Engineer: The target is a bacterial DUF4258 domain-containing protein: MFQRRISMEDIRRVLETGEVIEEYPDDTPYPSRLILGWNGTKPLHVVIADNNEDKETIIITAYEPNQNEWESGFKRRKLE

The starting antibody Fv, numbered sequentially along each chain, is: VH: QVQLVQSGAELKKPGASVKLSCKASGYTLTYAPISWVKQATGQGLEWIGEIFLREGHEYYNEKFKGRATLTADKSTSTAYMELRSLRSEDSAVYFCARIFGFRSLDIWGTGTTVTVSS VL: DIQMTQSPSSLSASVGDRVTITCKASDHLDFVLAWYQQKPGQAPRLLISGTSTLATGVPSRFSGSGTGKDYTLTISSLQPEDFATYYCQQAYINFVTFGGGTKVEIK

Where does it sit?

Analyst: The heavy loops cover target strands around Ile60 and Tyr63, plus the loop bearing Pro29. The light chain meets target Arg5 through Met8. All structures and binding effects here are computed, with no experimental test behind them.

Engineer: What happens with heavy His57 to Ser and light Asn94 to Arg?

Analyst: His57 rests on target Tyr63, and Asn94 grazes target Gln3. The pair is predicted to be tolerated, so the start remains the running best. Ser57 has no steady contact, but Arg94 reaches Tyr63, perhaps compensating.

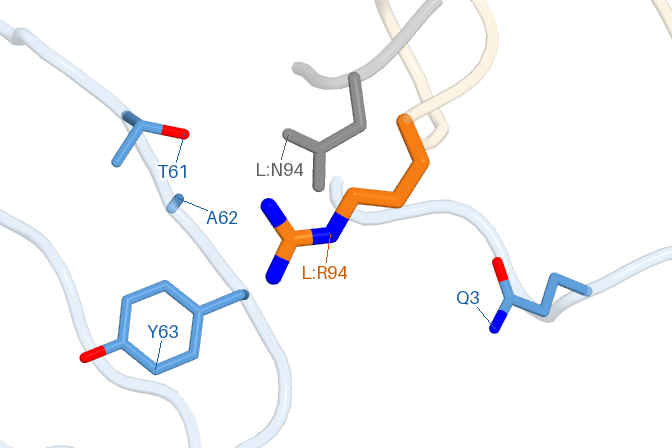
Light Asn94 to Arg near target Gln3 and Tyr63, with the old side chain gray, the new orange and target residues blue. Dashes in these pictures mark polar contacts in a single prediction; only those that persist from model to model count as bonds in the text.

Engineer: And heavy Arg98 to Tyr?

Analyst: Arg98, at the base of CDR-H3, only brushes target Pro29. The predicted effect is neutral, and the mutation is not kept. Tyr98 finds no lasting partner, so little seems to be lost or gained.

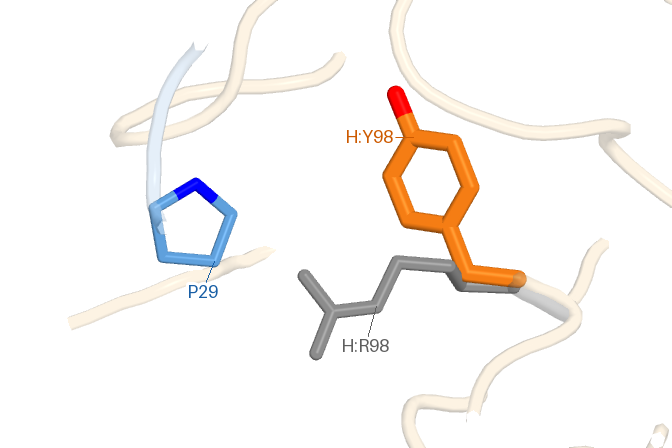
Heavy Arg98 to Tyr beside target Pro29.

Engineer: What about heavy Phe100 to Arg with light Ile93 to Arg?

Analyst: Phe100 lies against target Ile58 and Ile60, and Ile93 against target Ile6, Thr61 and Ala62. This mutant is predicted to be damaging. It has no reliable placement, so its contacts are unknown. Putting charges on largely nonpolar surfaces is a plausible cause, though either mutation could be responsible.

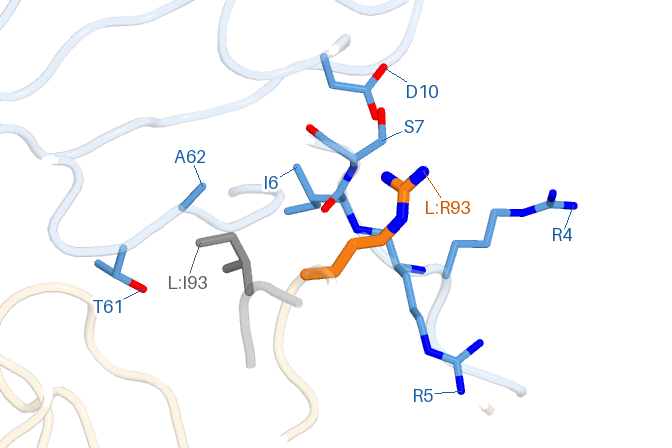
Light Ile93 to Arg, overlaid on the earlier pose, near target Ile6, Thr61 and Ala62.

Engineer: How do heavy His57 to Tyr and light Tyr92 to Glu fare?

Analyst: His57 touches target Tyr63, while Tyr92 leans on target Arg5. The modelled interface improves, making this the running best. Tyr57 keeps the Tyr63 contact, and Glu92 has no steady partner in this model. A larger ring or an acid near Arg5 could help, but the contacts don't settle it.

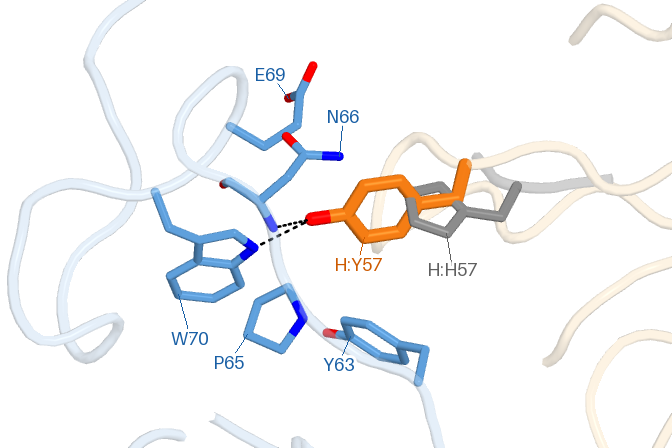
Heavy His57 to Tyr among target Tyr63, Pro65, Asn66, Glu69 and Trp70.

Engineer: Take heavy Thr30 to Ser and heavy Pro33 to Val.

Analyst: Both are in CDR-H1, where Thr30 makes no consistent contact and Pro33 sits against target Thr61. Together they are predicted to be advantageous, and both carry forward. Ser30 meets target Tyr24 and hydrogen-bonds to target Asp27, while Val33 hardly reaches Thr61. Heavy Arg54 gives up its contacts with Tyr24 and Asp27. The loop may settle more closely, though neither mutation can be credited alone.

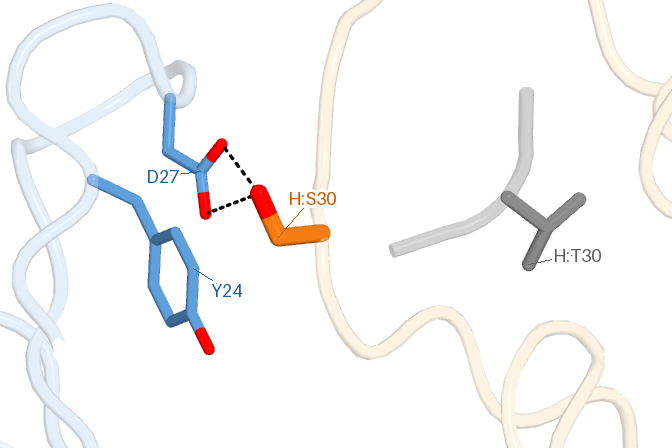
Heavy Thr30 to Ser near target Tyr24 and Asp27, with the old binder overlaid on the new pose.

Engineer: What does heavy Phe52 to Leu do?

Analyst: Phe52, in CDR-H2, covers target Thr61 and Tyr63. The predicted effect is negative, so Phe stays. Leu touches the same residues, but heavy Phe102 loses its backbone hydrogen bond to target Ile59, and heavy Arg103 lets go of Thr61. The ring may help hold CDR-H3 in position.

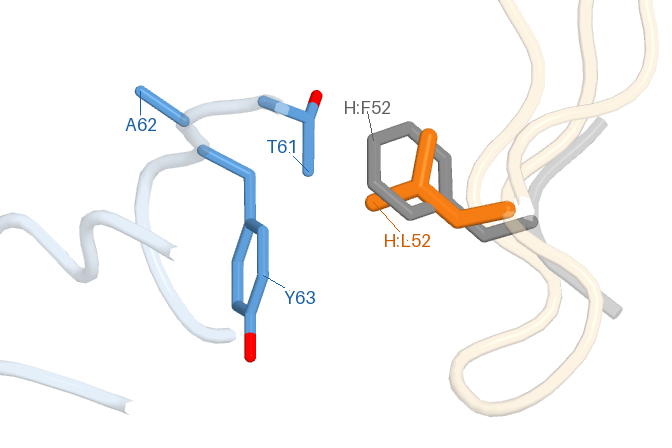
Heavy Phe52 to Leu beside target Thr61, Ala62 and Tyr63.

Engineer: And heavy Tyr31 to Phe?

Analyst: Tyr31 nestles among target Tyr24, Leu34, Val47 and Tyr63, hydrogen-bonding to Tyr63 and target Arg77. The modelled interface improves, and Phe31 joins the running best. It loses those bonds but keeps Tyr24, Leu34 and Val47, adding target Ser32 and Arg33. In this mostly nonpolar pocket, burying a hydroxyl probably costs more than its bonds repay.

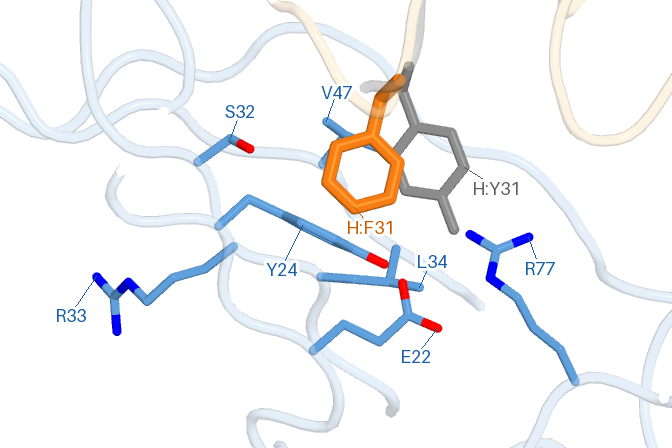
Heavy Tyr31 to Phe among target Tyr24, Ser32, Arg33, Leu34 and Val47.

Engineer: How about heavy Glu58 to Thr?

Analyst: Glu58, in CDR-H2, has no regular contact with the target. The swap is predicted to be tolerated and is left behind. Thr58 makes none either, which likely explains the indifference.

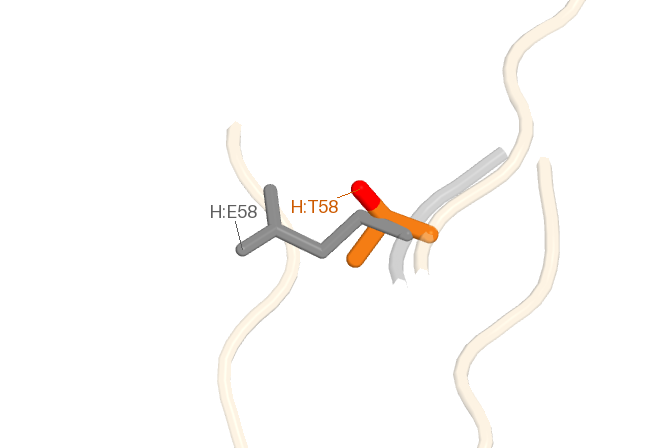
Heavy Glu58 to Thr, with no target residue close enough to draw.

Engineer: What of light Glu92 to Ser with light Asn94 to Ser?

Analyst: In the running best, Glu92 now forms a salt bridge with target Arg5, and Asn94 skims target Thr61, Ala62 and Tyr63. The predicted effect is negligible, so neither is adopted. Ser92 only grazes Arg5, and Ser94 loses touch. The bridge appears dispensable, perhaps because water competes for both charges.

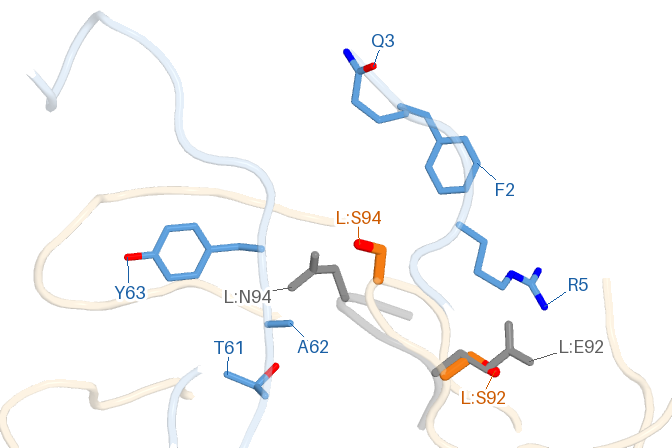
Light Glu92 to Ser and Asn94 to Ser near target Arg5, Thr61, Ala62 and Tyr63.

Engineer: What follows from heavy Phe52 to Ser and heavy Phe100 to Trp?

Analyst: Phe52 covers target Thr61 and Tyr63, and Phe100 now contacts target Pro29, Tyr30, Ala49 and Ile60. The modelled interface deteriorates sharply. The pose shifts, Ser52 loses contact, and Trp100 keeps Pro29 and Ile60 but trades the others for target Asp27 and Thr28. Losing one ring while enlarging another may unseat the loops, though their shares cannot be separated.

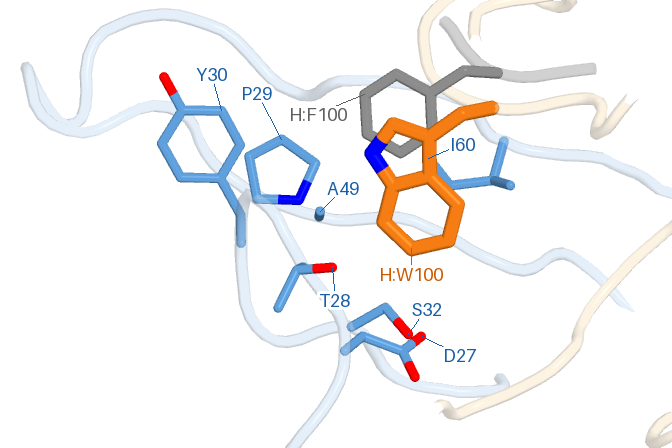
Heavy Phe100 to Trp near target Asp27, Thr28, Pro29 and Ile60.

Engineer: And heavy Phe100 to Ile on its own?

Analyst: Phe100 starts with those same four partners. This mutation is predicted to be severely damaging. Ile100 retains only target Pro29. Hydrophobicity alone seems insufficient, since a short, branched side chain cannot span the patch as the flat ring does.

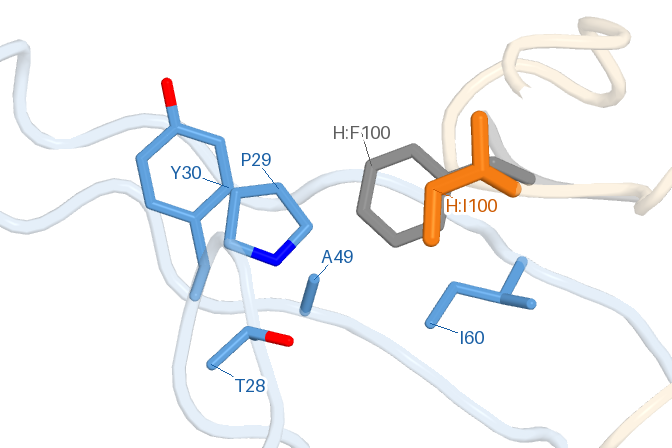
Heavy Phe100 to Ile near target Pro29, Tyr30, Ala49 and Ile60.

Engineer: Consider heavy Tyr57 to Ala with light Phe31 to Tyr.

Analyst: Tyr57 now lies along target Tyr63, Pro65, Asn66 and Glu69, hydrogen-bonding to the Asn66 backbone and target Trp70. Light Phe31 touches target Met8 and Ile11. The predicted effect is strongly negative. Ala57 has no stable contact, while light Tyr31 keeps Met8 and exchanges Ile11 for target Ile59. Losing the broad Tyr57 contact is a likely cost, but Ser there was tolerated in another setting, and the light mutation may contribute.

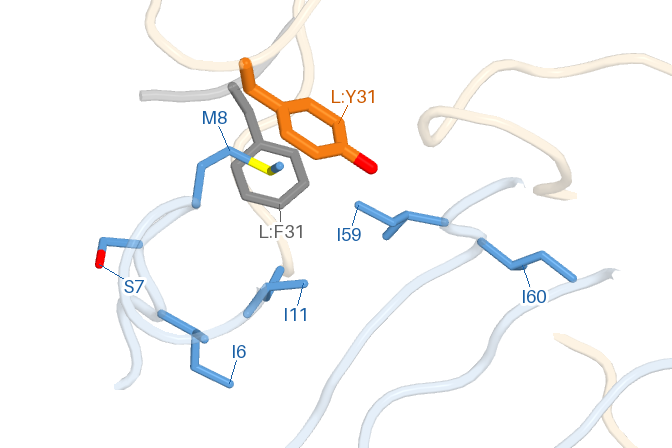
Light Phe31 to Tyr near target Met8, Ile11 and Ile59.

Engineer: What about heavy Thr28 to Val and heavy Arg54 to Ser?

Analyst: Heavy Thr28 touches target Asp27 and pairs backbones with target Thr28. Arg54 forms a salt bridge with target Glu22 and hydrogen-bonds to target Tyr24, though it lies near the like-charged target Arg77. The modelled interface deteriorates. Val28 preserves the backbone pairing, whereas Ser54 reaches nothing steadily. That points toward the lost arginine, without isolating it.

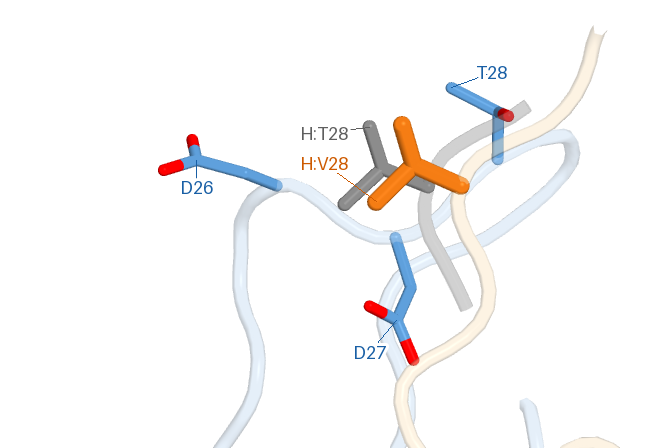
Heavy Thr28 to Val beside target Asp26, Asp27 and Thr28.

Engineer: How does heavy Gly101 to Tyr fare?

Analyst: Gly101, in CDR-H3, scarcely touches target Ile58 and Ile59. The mutant is predicted to be advantageous and becomes the running best. Tyr101 spreads across target Pro29, Tyr30, Ala49, Ile58 and Ile60, and hydrogen-bonds to the Tyr30 backbone. It takes over much of the patch that heavy Phe100 covered, probably filling it more completely while satisfying its hydroxyl.

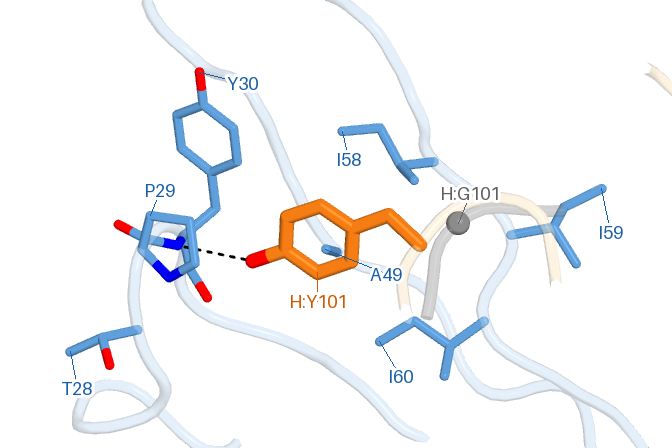
Heavy Gly101 to Tyr among target Pro29, Tyr30, Ala49, Ile58 and Ile60.

Engineer: And heavy Thr28 to Pro with heavy Phe100 to Thr?

Analyst: Heavy Thr28 makes hydrogen bonds with target Thr28, including one between backbones, and Phe100 now rests only on target Pro29. The modelled interface deteriorates greatly. Pro28 loses those bonds, and Thr100 merely brushes target Ile59 and Ile60. Proline lacks a backbone NH, and Phe100 may still brace its loop, so either change could matter.

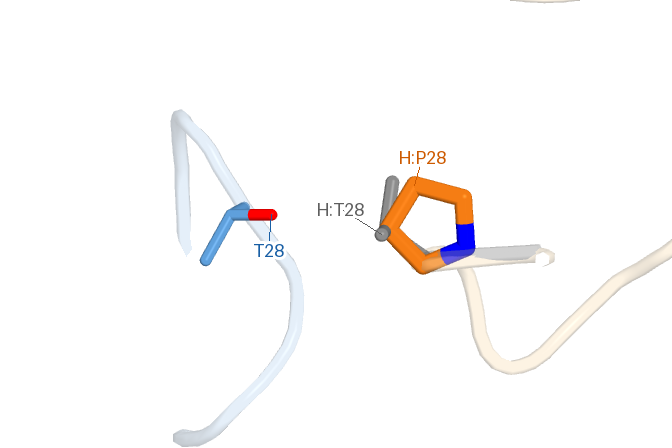
Heavy Thr28 to Pro beside target Thr28.

Engineer: Which design comes out best overall?

Analyst: The one combining heavy Ser30, Phe31, Val33, Tyr57 and Tyr101 with light Glu92. Its interface is confidently modelled and predicted to be far better than the start's.

Its sequence is: VH: QVQLVQSGAELKKPGASVKLSCKASGYTLSFAVISWVKQATGQGLEWIGEIFLREGYEYYNEKFKGRATLTADKSTSTAYMELRSLRSEDSAVYFCARIFYFRSLDIWGTGTTVTVSS VL: DIQMTQSPSSLSASVGDRVTITCKASDHLDFVLAWYQQKPGQAPRLLISGTSTLATGVPSRFSGSGTGKDYTLTISSLQPEDFATYYCQQAEINFVTFGGGTKVEIK

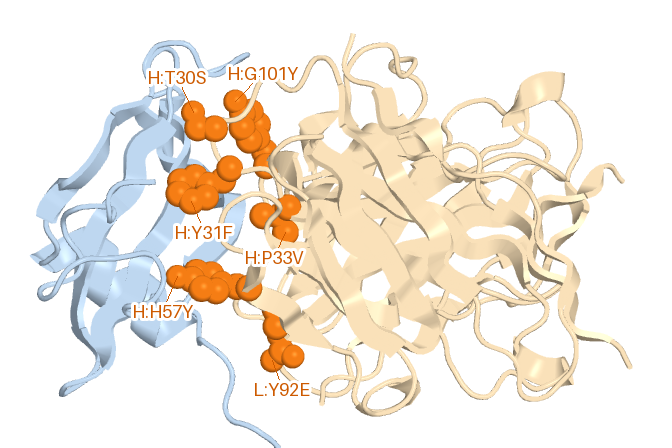
The final complex, with the target pale blue, the binder pale orange and side chains that differ from the start as orange spheres.

Engineer: What does this target want from a binder?

Analyst: The predictions favor aromatic rings on its nonpolar patches: heavy Phe31 by target Leu34 and Val47, heavy Phe52 and Tyr57 around target Tyr63, and heavy Phe100 with Tyr101 over the surface from target Pro29 to Ile60. Polar support comes from heavy Thr28 and Ser30 along target Asp27 and Thr28, and from the heavy Phe102 backbone at target Ile59. Heavy Arg54 and nonpolar light Phe31 and Ile93 seem worth keeping, on evidence from paired mutations only. Heavy 58 and 98 and light 92 and 94 look more forgiving. The models argue against a hydroxyl on the heavy 31 ring, shrinking heavy Phe52, replacing heavy Phe100 and, less certainly, putting charges against the nonpolar patches.